Nanobody edits against nicotinic acid mononucleotide adenyltransferase

The target was nicotinic acid mononucleotide adenyltransferase from Flavobacteriales.

Target sequence: MRKIVLVLMMLFVGLVYSQEDKKVTYEQKGDLVQATYYYDNGQVEQQGFFKQEKLHGEWKYYNEEGKEIAVGSYNLGKKVGKWTFKNDDSTKEVEYLDGKVINVSEVANSGS

Starting nanobody, numbered sequentially along the chain: QVQLQESGGGLEQAGDSLRLSCAASGLTSSDYIMGWFRQAPGKEREFVAYISTSSGITYYTNSVKGRFTISRDNAKNTVYLQMNSLKPEDTAVYYCARDITLYRSDDIFDYYYWGQGTQVTVSS

Modelled complex:
């Protein structure tokens, strides 16, 4: 079993111990906590939710220039559903069932 | 922009040791996962090891466990793969990779950023 609990514990330690301005912020939203992680230049690196201290709901990921490079969902610490990863040339879709890859496809990013 | 650059590959004899390096840029989170993968001639790229950069928690594929050690130097933003007791089966191009998620994984599809690779060749 992956140590997802340990990842969350390190996130909480990182929250308490920071010498620079916020590299991560947290906001309580009912029984979810929204987390936003930042690059050193202040742009958002990733944003999503925790539920019961586990990755949950939709998560979005950005490169250092602010372009969205991935989006997907967790159910209580496990990747679920369709994850989309984008680079300059193509879009890759990876489907997860209960944390396990069950399908992968890739299409070119040609607009014409 | 995150960039990964491997170095340290070469030609070795069975039983020798070799240390690979992966210099990384764009690292900003309190925790993320760096991994090593390898691709032997005619085979698919396969997982070798990963490390959590803040906790130091490591994980290895069975064929390298006890022989390879993954480590990190936070001051240099560099991850290492110490490969001891090399075997001809270890011959491959070795790639470092970064998972963009907080999820520790040995699955190649969870790694978004990739280096260009460094060749390791082990003769008998």
């Amino acid at each position: 079993m992956r140590k997802i609990v340990l990842v969350l514990m390190m996130l909480f330690v990182g929250l308490v111990y920071s010498q620079e301005d916020k590299k991560v912020t947290y906001e309580q939203k009912g029984d979810l906590v929204q987390a936003t992680y930042y690059y050193d230049n202040g742009q958002v690196e990733q944003q999503g939710f925790f539920k019961q201290e586990k990755l949950h709901g939709e998560w979005k990921y950005y490169n250092e220039e602010g372009k969205e490079i991935a989006v997907g969902s967790y159910n209580l610490g496990k990747k679920v559903g369709k994850w989309t990863f984008k680079n300059d040339d193509s879009t890759k879709e990876v489907e997860y069932l209960d944390g396990k890859v069950i399908n992968v496809s890739e299409v070119a990013n040609s607009g014409s | 922009q995150v960039q990964l650059q491997e170095s340290g590959g070469g030609l070795e004899q069975a039983g020798d040791s070799l240390r690979l390096s992966c210099a990384a840029s764009g690292l900003t989170s309190s925790d993320y996962i760096m991994g090593w993968f390898r691709q032997a001639p005619g085979k698919e790229r396969e997982f070798v090891a990963y490390i959590s950069t803040s906790s130091g928690i490591t994980y290895y594929t069975n064929s390298v466990k006890g022989r390879f050690t993954i480590s990190r130097d936070n001051a240099k933003n560099t991850v290492y793969l110490q490969m001891n007791s090399l075997k001809p089966e270890d011959t491959a191009v070795y790639y470092c990779a970064r998972d963009i998620t907080l999820y520790r994984s040995d699955d190649i599809f969870d790694y978004y950023y990739w280096g260009q690779g460094t060749q390791v060749t082990v003769s008998s």

Every statement about binding here rests on computed assessments of predicted structures, not on measurement.

The first mutant made the nanobody edits G26N in CDR1 and S54G in CDR2. G26 grazed target E64, and S54 had no stable contact. Predicted affinity was essentially unchanged, so the starting design remained the current lead. Binder L102 gained contact with target Q46, but both edited positions stayed peripheral, which probably explains the indifference.

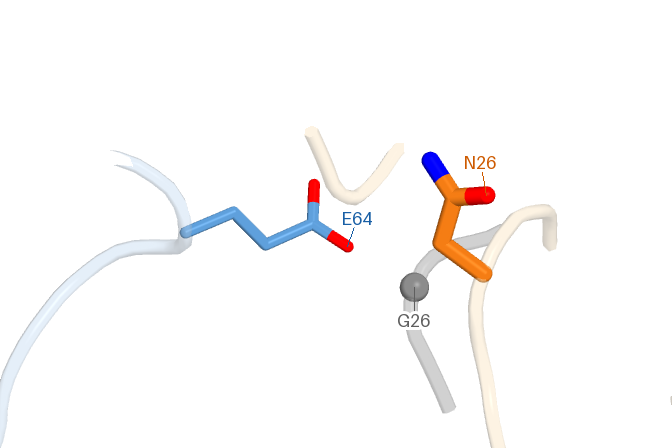
G26N beside target E64, with the old side chain gray, the new one orange and target residues blue. Only one of the repeated predictions is pictured each time, with dashes for its possible hydrogen bonds; only those that persist from model to model count as bonds in the text.

R104L and F109M came next, both in CDR3. R104 had no lasting partner, while F109 lay against target V94, V101 and V104. The predicted effect was negative. The mutant could not be placed reliably; methionine may cover that valine patch less well than a ring.

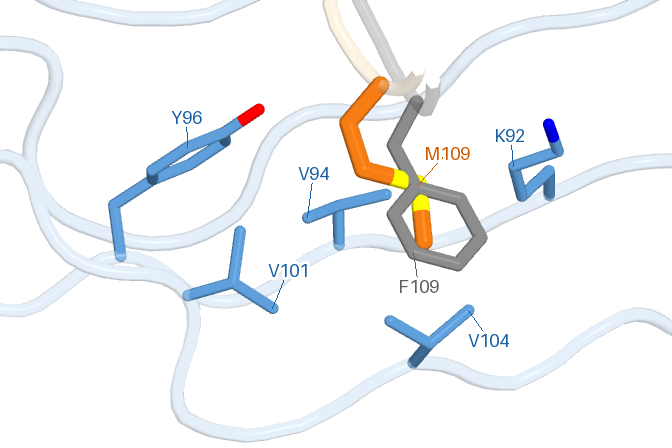
F109M with target V94, V101 and V104.

Y112R replaced a CDR3 tyrosine that rested on target I69, F85 and K86 and hydrogen-bonded to the K86 backbone. Predicted affinity rose, and this became the current lead. Arginine kept the I69 contact and the backbone bond. The nanobody shifted, its D107 forming a salt bridge with target K79 and its L102 trading target L55 and W59 for K22. The benefit may have come from this reseating.

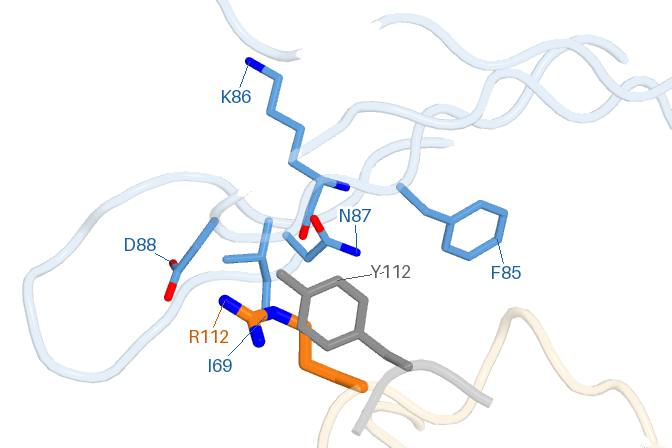
Y112R with target I69, F85 and K86.

The CDR3 pair T101S and I108E altered a threonine lying against target Y61 and an isoleucine with no regular contact. Predicted affinity fell. S101 only brushed target Q46 and Y61, and the pose moved, separating binder T28 from target Y39. Either reduced packing or the added charge could have been responsible.

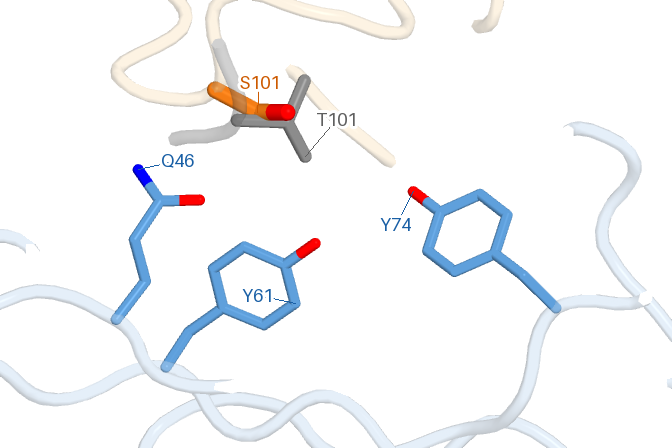
T101S with target Q46, Y61 and Y74.

Another CDR3 mutant combined T101F, D107Q and D110H. T101 touched target Y61, both aspartates formed salt bridges with target K79, and D107 also hydrogen-bonded to target Y96. The predicted effect was strongly negative. No dependable pose emerged, perhaps because both partners for the lysine disappeared as bulk was added at 101.

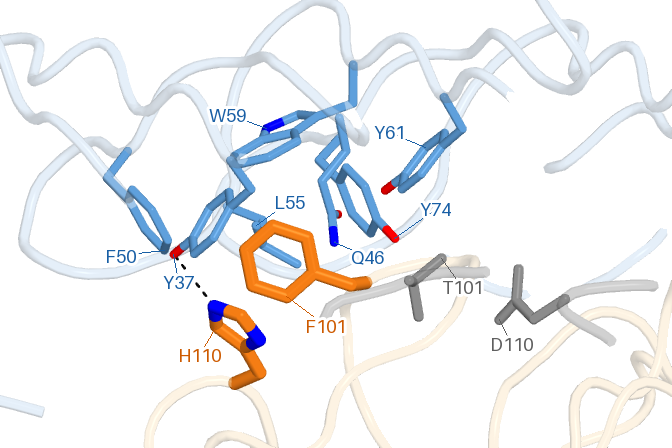
T101F and D110H with target Q46, W59, Y61 and Y74.

D31W in CDR1 was paired with D107Y. D31 sat against target K22, and D107 held target K79 and Y96. Predicted affinity fell sharply. The binding geometry was uncertain, but tyrosine cannot reproduce a salt bridge, and either large ring might have crowded the interface.

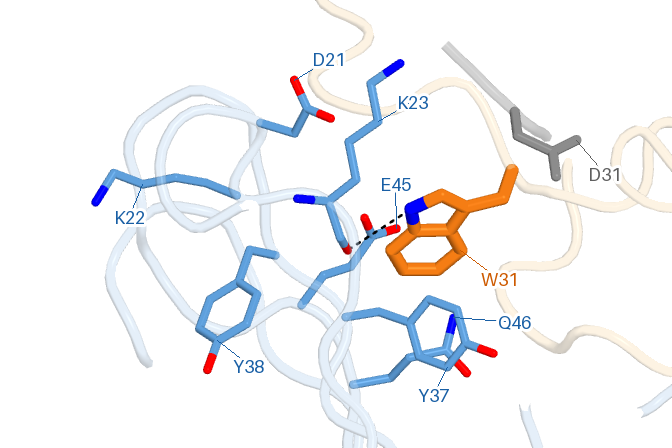
D31W with target K22, K23 and Y37.

R98H and R112L removed two CDR3 arginines, the first near the like charge of target K22, the second touching target I69 and bonding to the K86 backbone. The result was a steep fall in predicted affinity. The model settled on no convincing arrangement. Leucine's side chain cannot hydrogen-bond, a loss that may have outweighed any relief of repulsion.

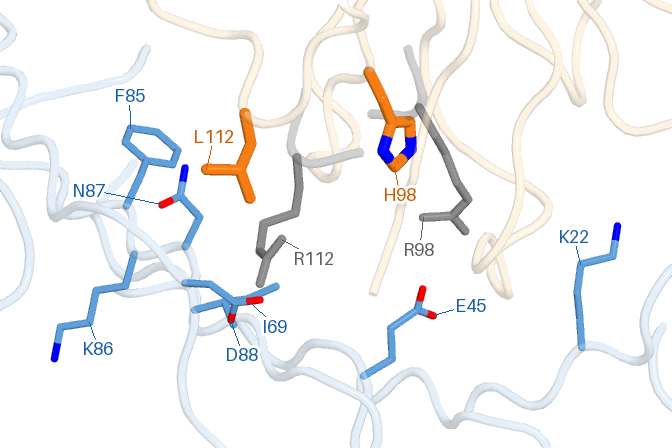
R112L and R98H with target K22, E45, I69 and K86.

T101W alone enlarged the residue beside target Y61. Its predicted effect was negative. Tryptophan retained Y61 and reached target F85, but the nanobody moved and its T28 lost target Y39. Accommodating the ring apparently cost more than the extra contact supplied.

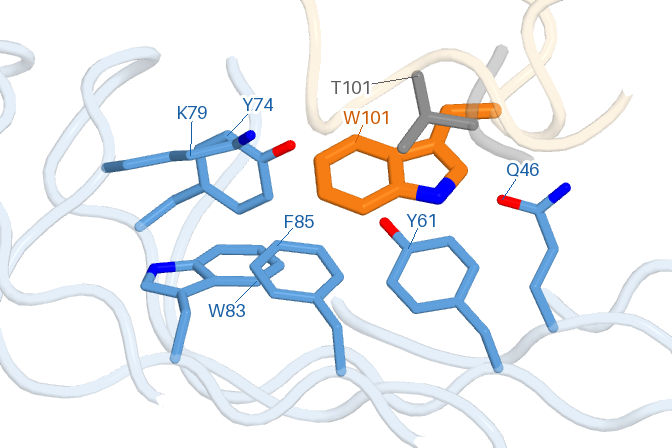
T101W with target Y61, W83 and F85.

D99S and D110L replaced two CDR3 acids. D99 had no consistent target partner, whereas D110 paired with target K79. Predicted affinity rose, and both edits joined Y112R in the current lead. L110 nestled against target K79, W83 and F85, while binder D107 kept its salt bridge and added packing on K79. Leucine plausibly suited the aromatic rings and the lysine's hydrocarbon stem, though D99S may have contributed.

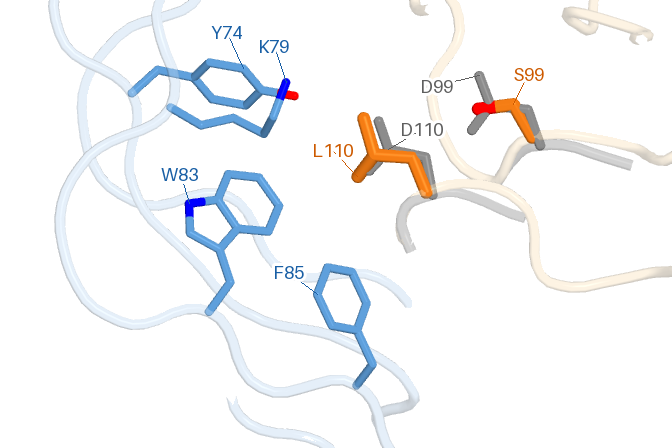
D110L and D99S with target K79, W83 and F85.

T101A, L102F and R112K were tried together. T101 contacted target Y61, L102 met target K22, Y37 and Q46, and R112 engaged target I69 and K86. Here the predicted effect was heavily negative. Without a trustworthy pose, lost packing at 101, crowding at 102 and altered hydrogen bonding at 112 all remained possible causes.

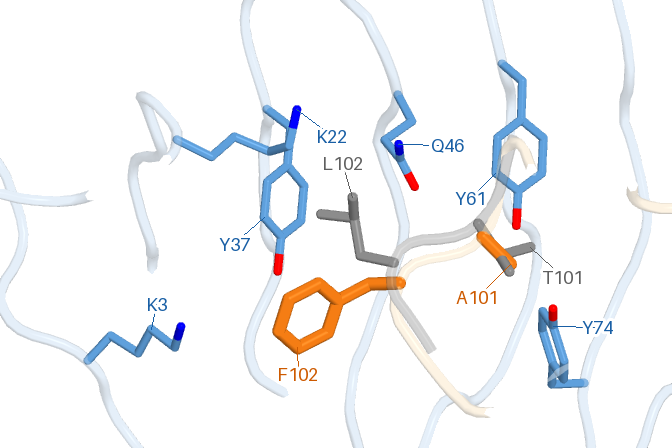
L102F and T101A, overlaid on the earlier design's pose, with target Y37, Q46 and Y61.

In CDR1, S29H and Y32V changed a serine hydrogen-bonded to target K22 and a tyrosine without persistent contact. Predicted affinity fell markedly. H29 touched target K23 and Y37 and bonded to E45, but binder D31 and L102 both lost target K22. These exchanges do not readily explain so large a fall; Y32 may have supported the loop's shape.

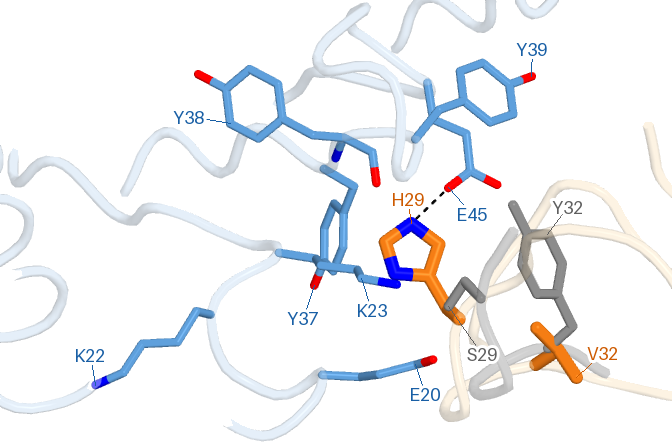
S29H and Y32V with target K22, K23, Y37 and E45.

S105G and L110S followed in CDR3, where S105 skimmed target K79 and L110 covered target K79, W83 and F85. The predicted effect was negative. S110 hydrogen-bonded to K79 but left the aromatic rings, and G105 made no stable contact. Lost hydrophobic packing was a likely cause, possibly compounded by glycine's flexibility.

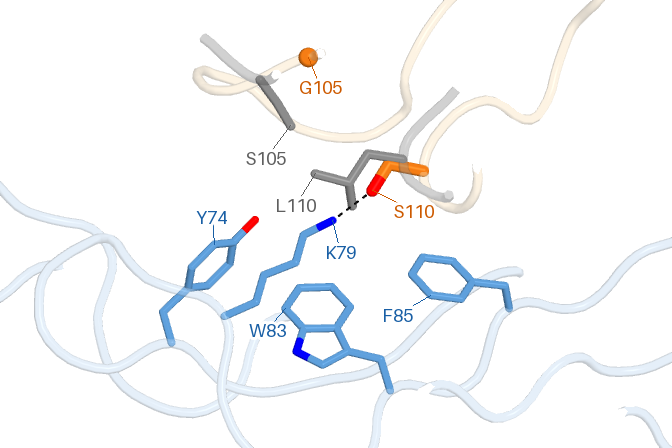
L110S and S105G with target K79, W83 and F85.

The next mutant carried D31E, T101S and R104N. D31 leaned on target K22 and T101 on target Y61, while R104 had no regular partner. Predicted affinity rose, and all three entered the current lead. The contacts do not explain why: E31 and N104 held nothing steadily, S101 made only glancing contacts, and binder L110 lost target W83. T101S had earlier accompanied a fall, so I108E or the different background may have mattered there.

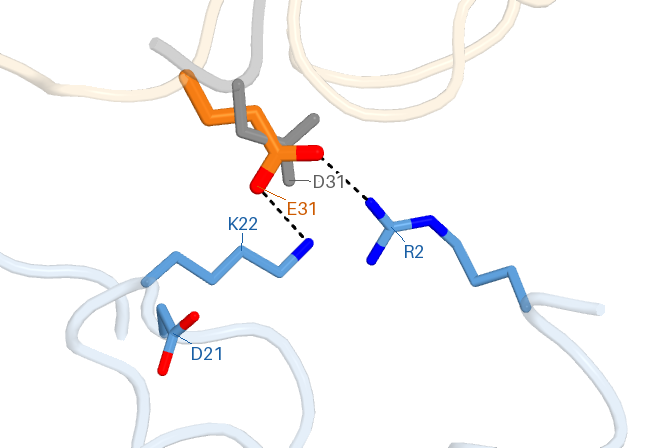
D31E with target R2, D21 and K22.

S29M, L110Y and R112L were then combined. S29 now hydrogen-bonded to target E45, L110 lay on target K79 and F85, and R112 still held target I69 and K86. A large fall in predicted affinity followed. M29 disengaged, Y110 exchanged F85 for a bond to target Y74, and L112 touched I69 and F85 without the backbone bond. The pose shifted, and binder T28 lost target D40 and E64. The forfeited hydrogen bonds probably outweighed the gains.

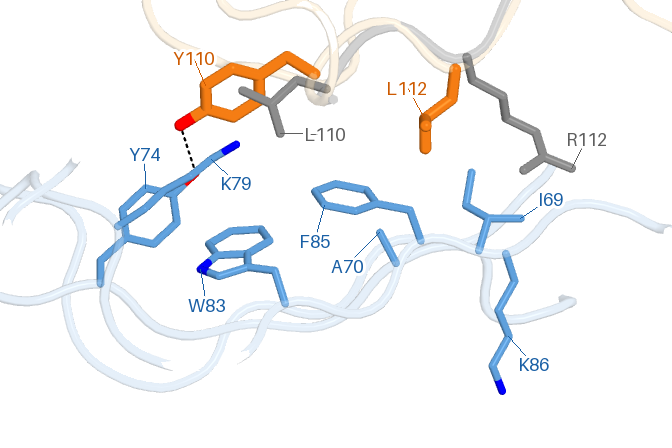
L110Y and R112L with target I69, Y74, K79, F85 and K86.

F109Y and R112N edited the ring seated among target F85, K92, V94, V101 and V104, and the arginine reaching target I69 and K86. Predicted affinity fell. Y109 lost V101 and V104, and N112 scarcely reached I69, although new hydrogen bonds formed elsewhere. A hydroxyl may suit the valine patch poorly, and asparagine was probably too short for the K86 backbone.

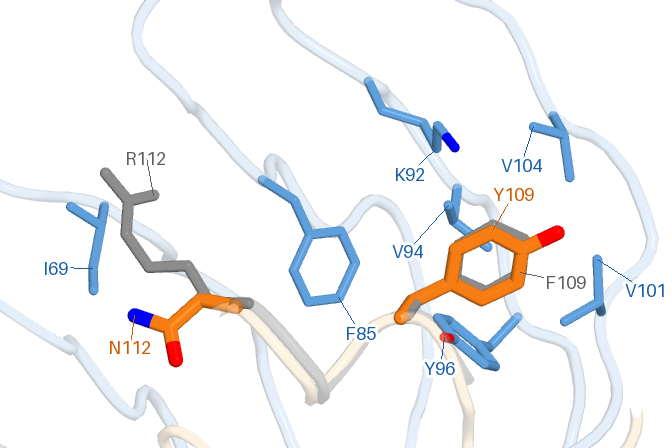
F109Y and R112N with target I69, F85, V94, V101 and V104.

L102H and F109K replaced the leucine against target Y37 and Q46 and the phenylalanine on the valine patch. The predicted effect was strongly negative. No reliable complex was obtained. Placing a charge among hydrophobic residues is a plausible cause, though histidine's share could not be separated.

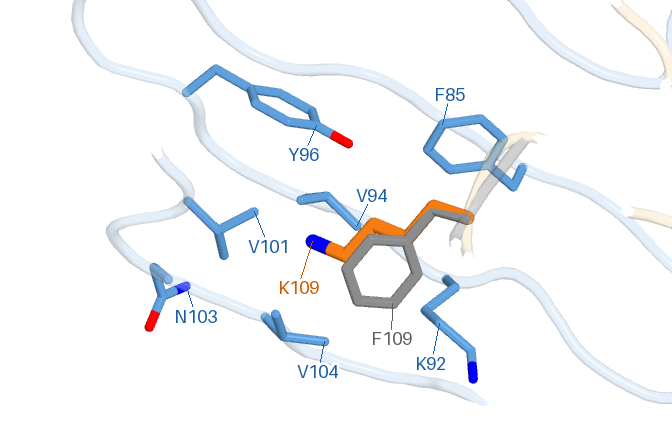
F109K, overlaid on the earlier design's pose, with target F85, K92, V94, V101 and V104.

The best design carried D31E, D99S, T101S, R104N, D110L and Y112R. Its predicted affinity was far above that of the start, and its interface was modelled with confidence.

Final sequence: QVQLQESGGGLEQAGDSLRLSCAASGLTSSEYIMGWFRQAPGKEREFVAYISTSSGITYYTNSVKGRFTISRDNAKNTVYLQMNSLKPEDTAVYYCARSISLYNSDDIFLYRYWGQGTQVTVSS

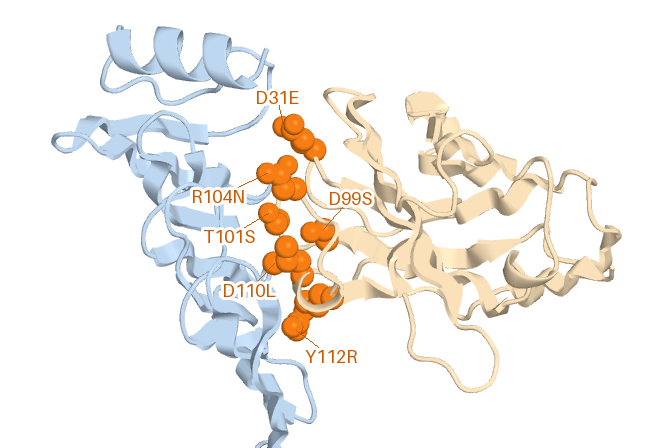
The whole final complex, with the target pale blue, the nanobody pale orange and side chains differing from the start as orange spheres.

The predictions favored an interface carried mainly by CDR3. Its hydrophobic contacts placed F109 on the target's valine patch, L110 on target K79 and F85, I100 on target Y61, L102 on target Y37 and Q46, and Y103 among target R2, Y37, F50 and L55. Polar anchors came from an acid at 107 for target K79 and Y96 and an arginine at 112 for the target K86 backbone. In CDR1, the small polar T28 bonded to target D40 and E64, and S29 to target E45. Binder T28, I100 and Y103 were never varied.

Only the preferences for arginine over tyrosine at 112 and against tryptophan at 101 were isolated. With that caution, the predictions favored keeping 29 and 101 small and leucine at 102 and 110, and avoiding polar groups at 109, loss of the acid at 107 and replacement of R112.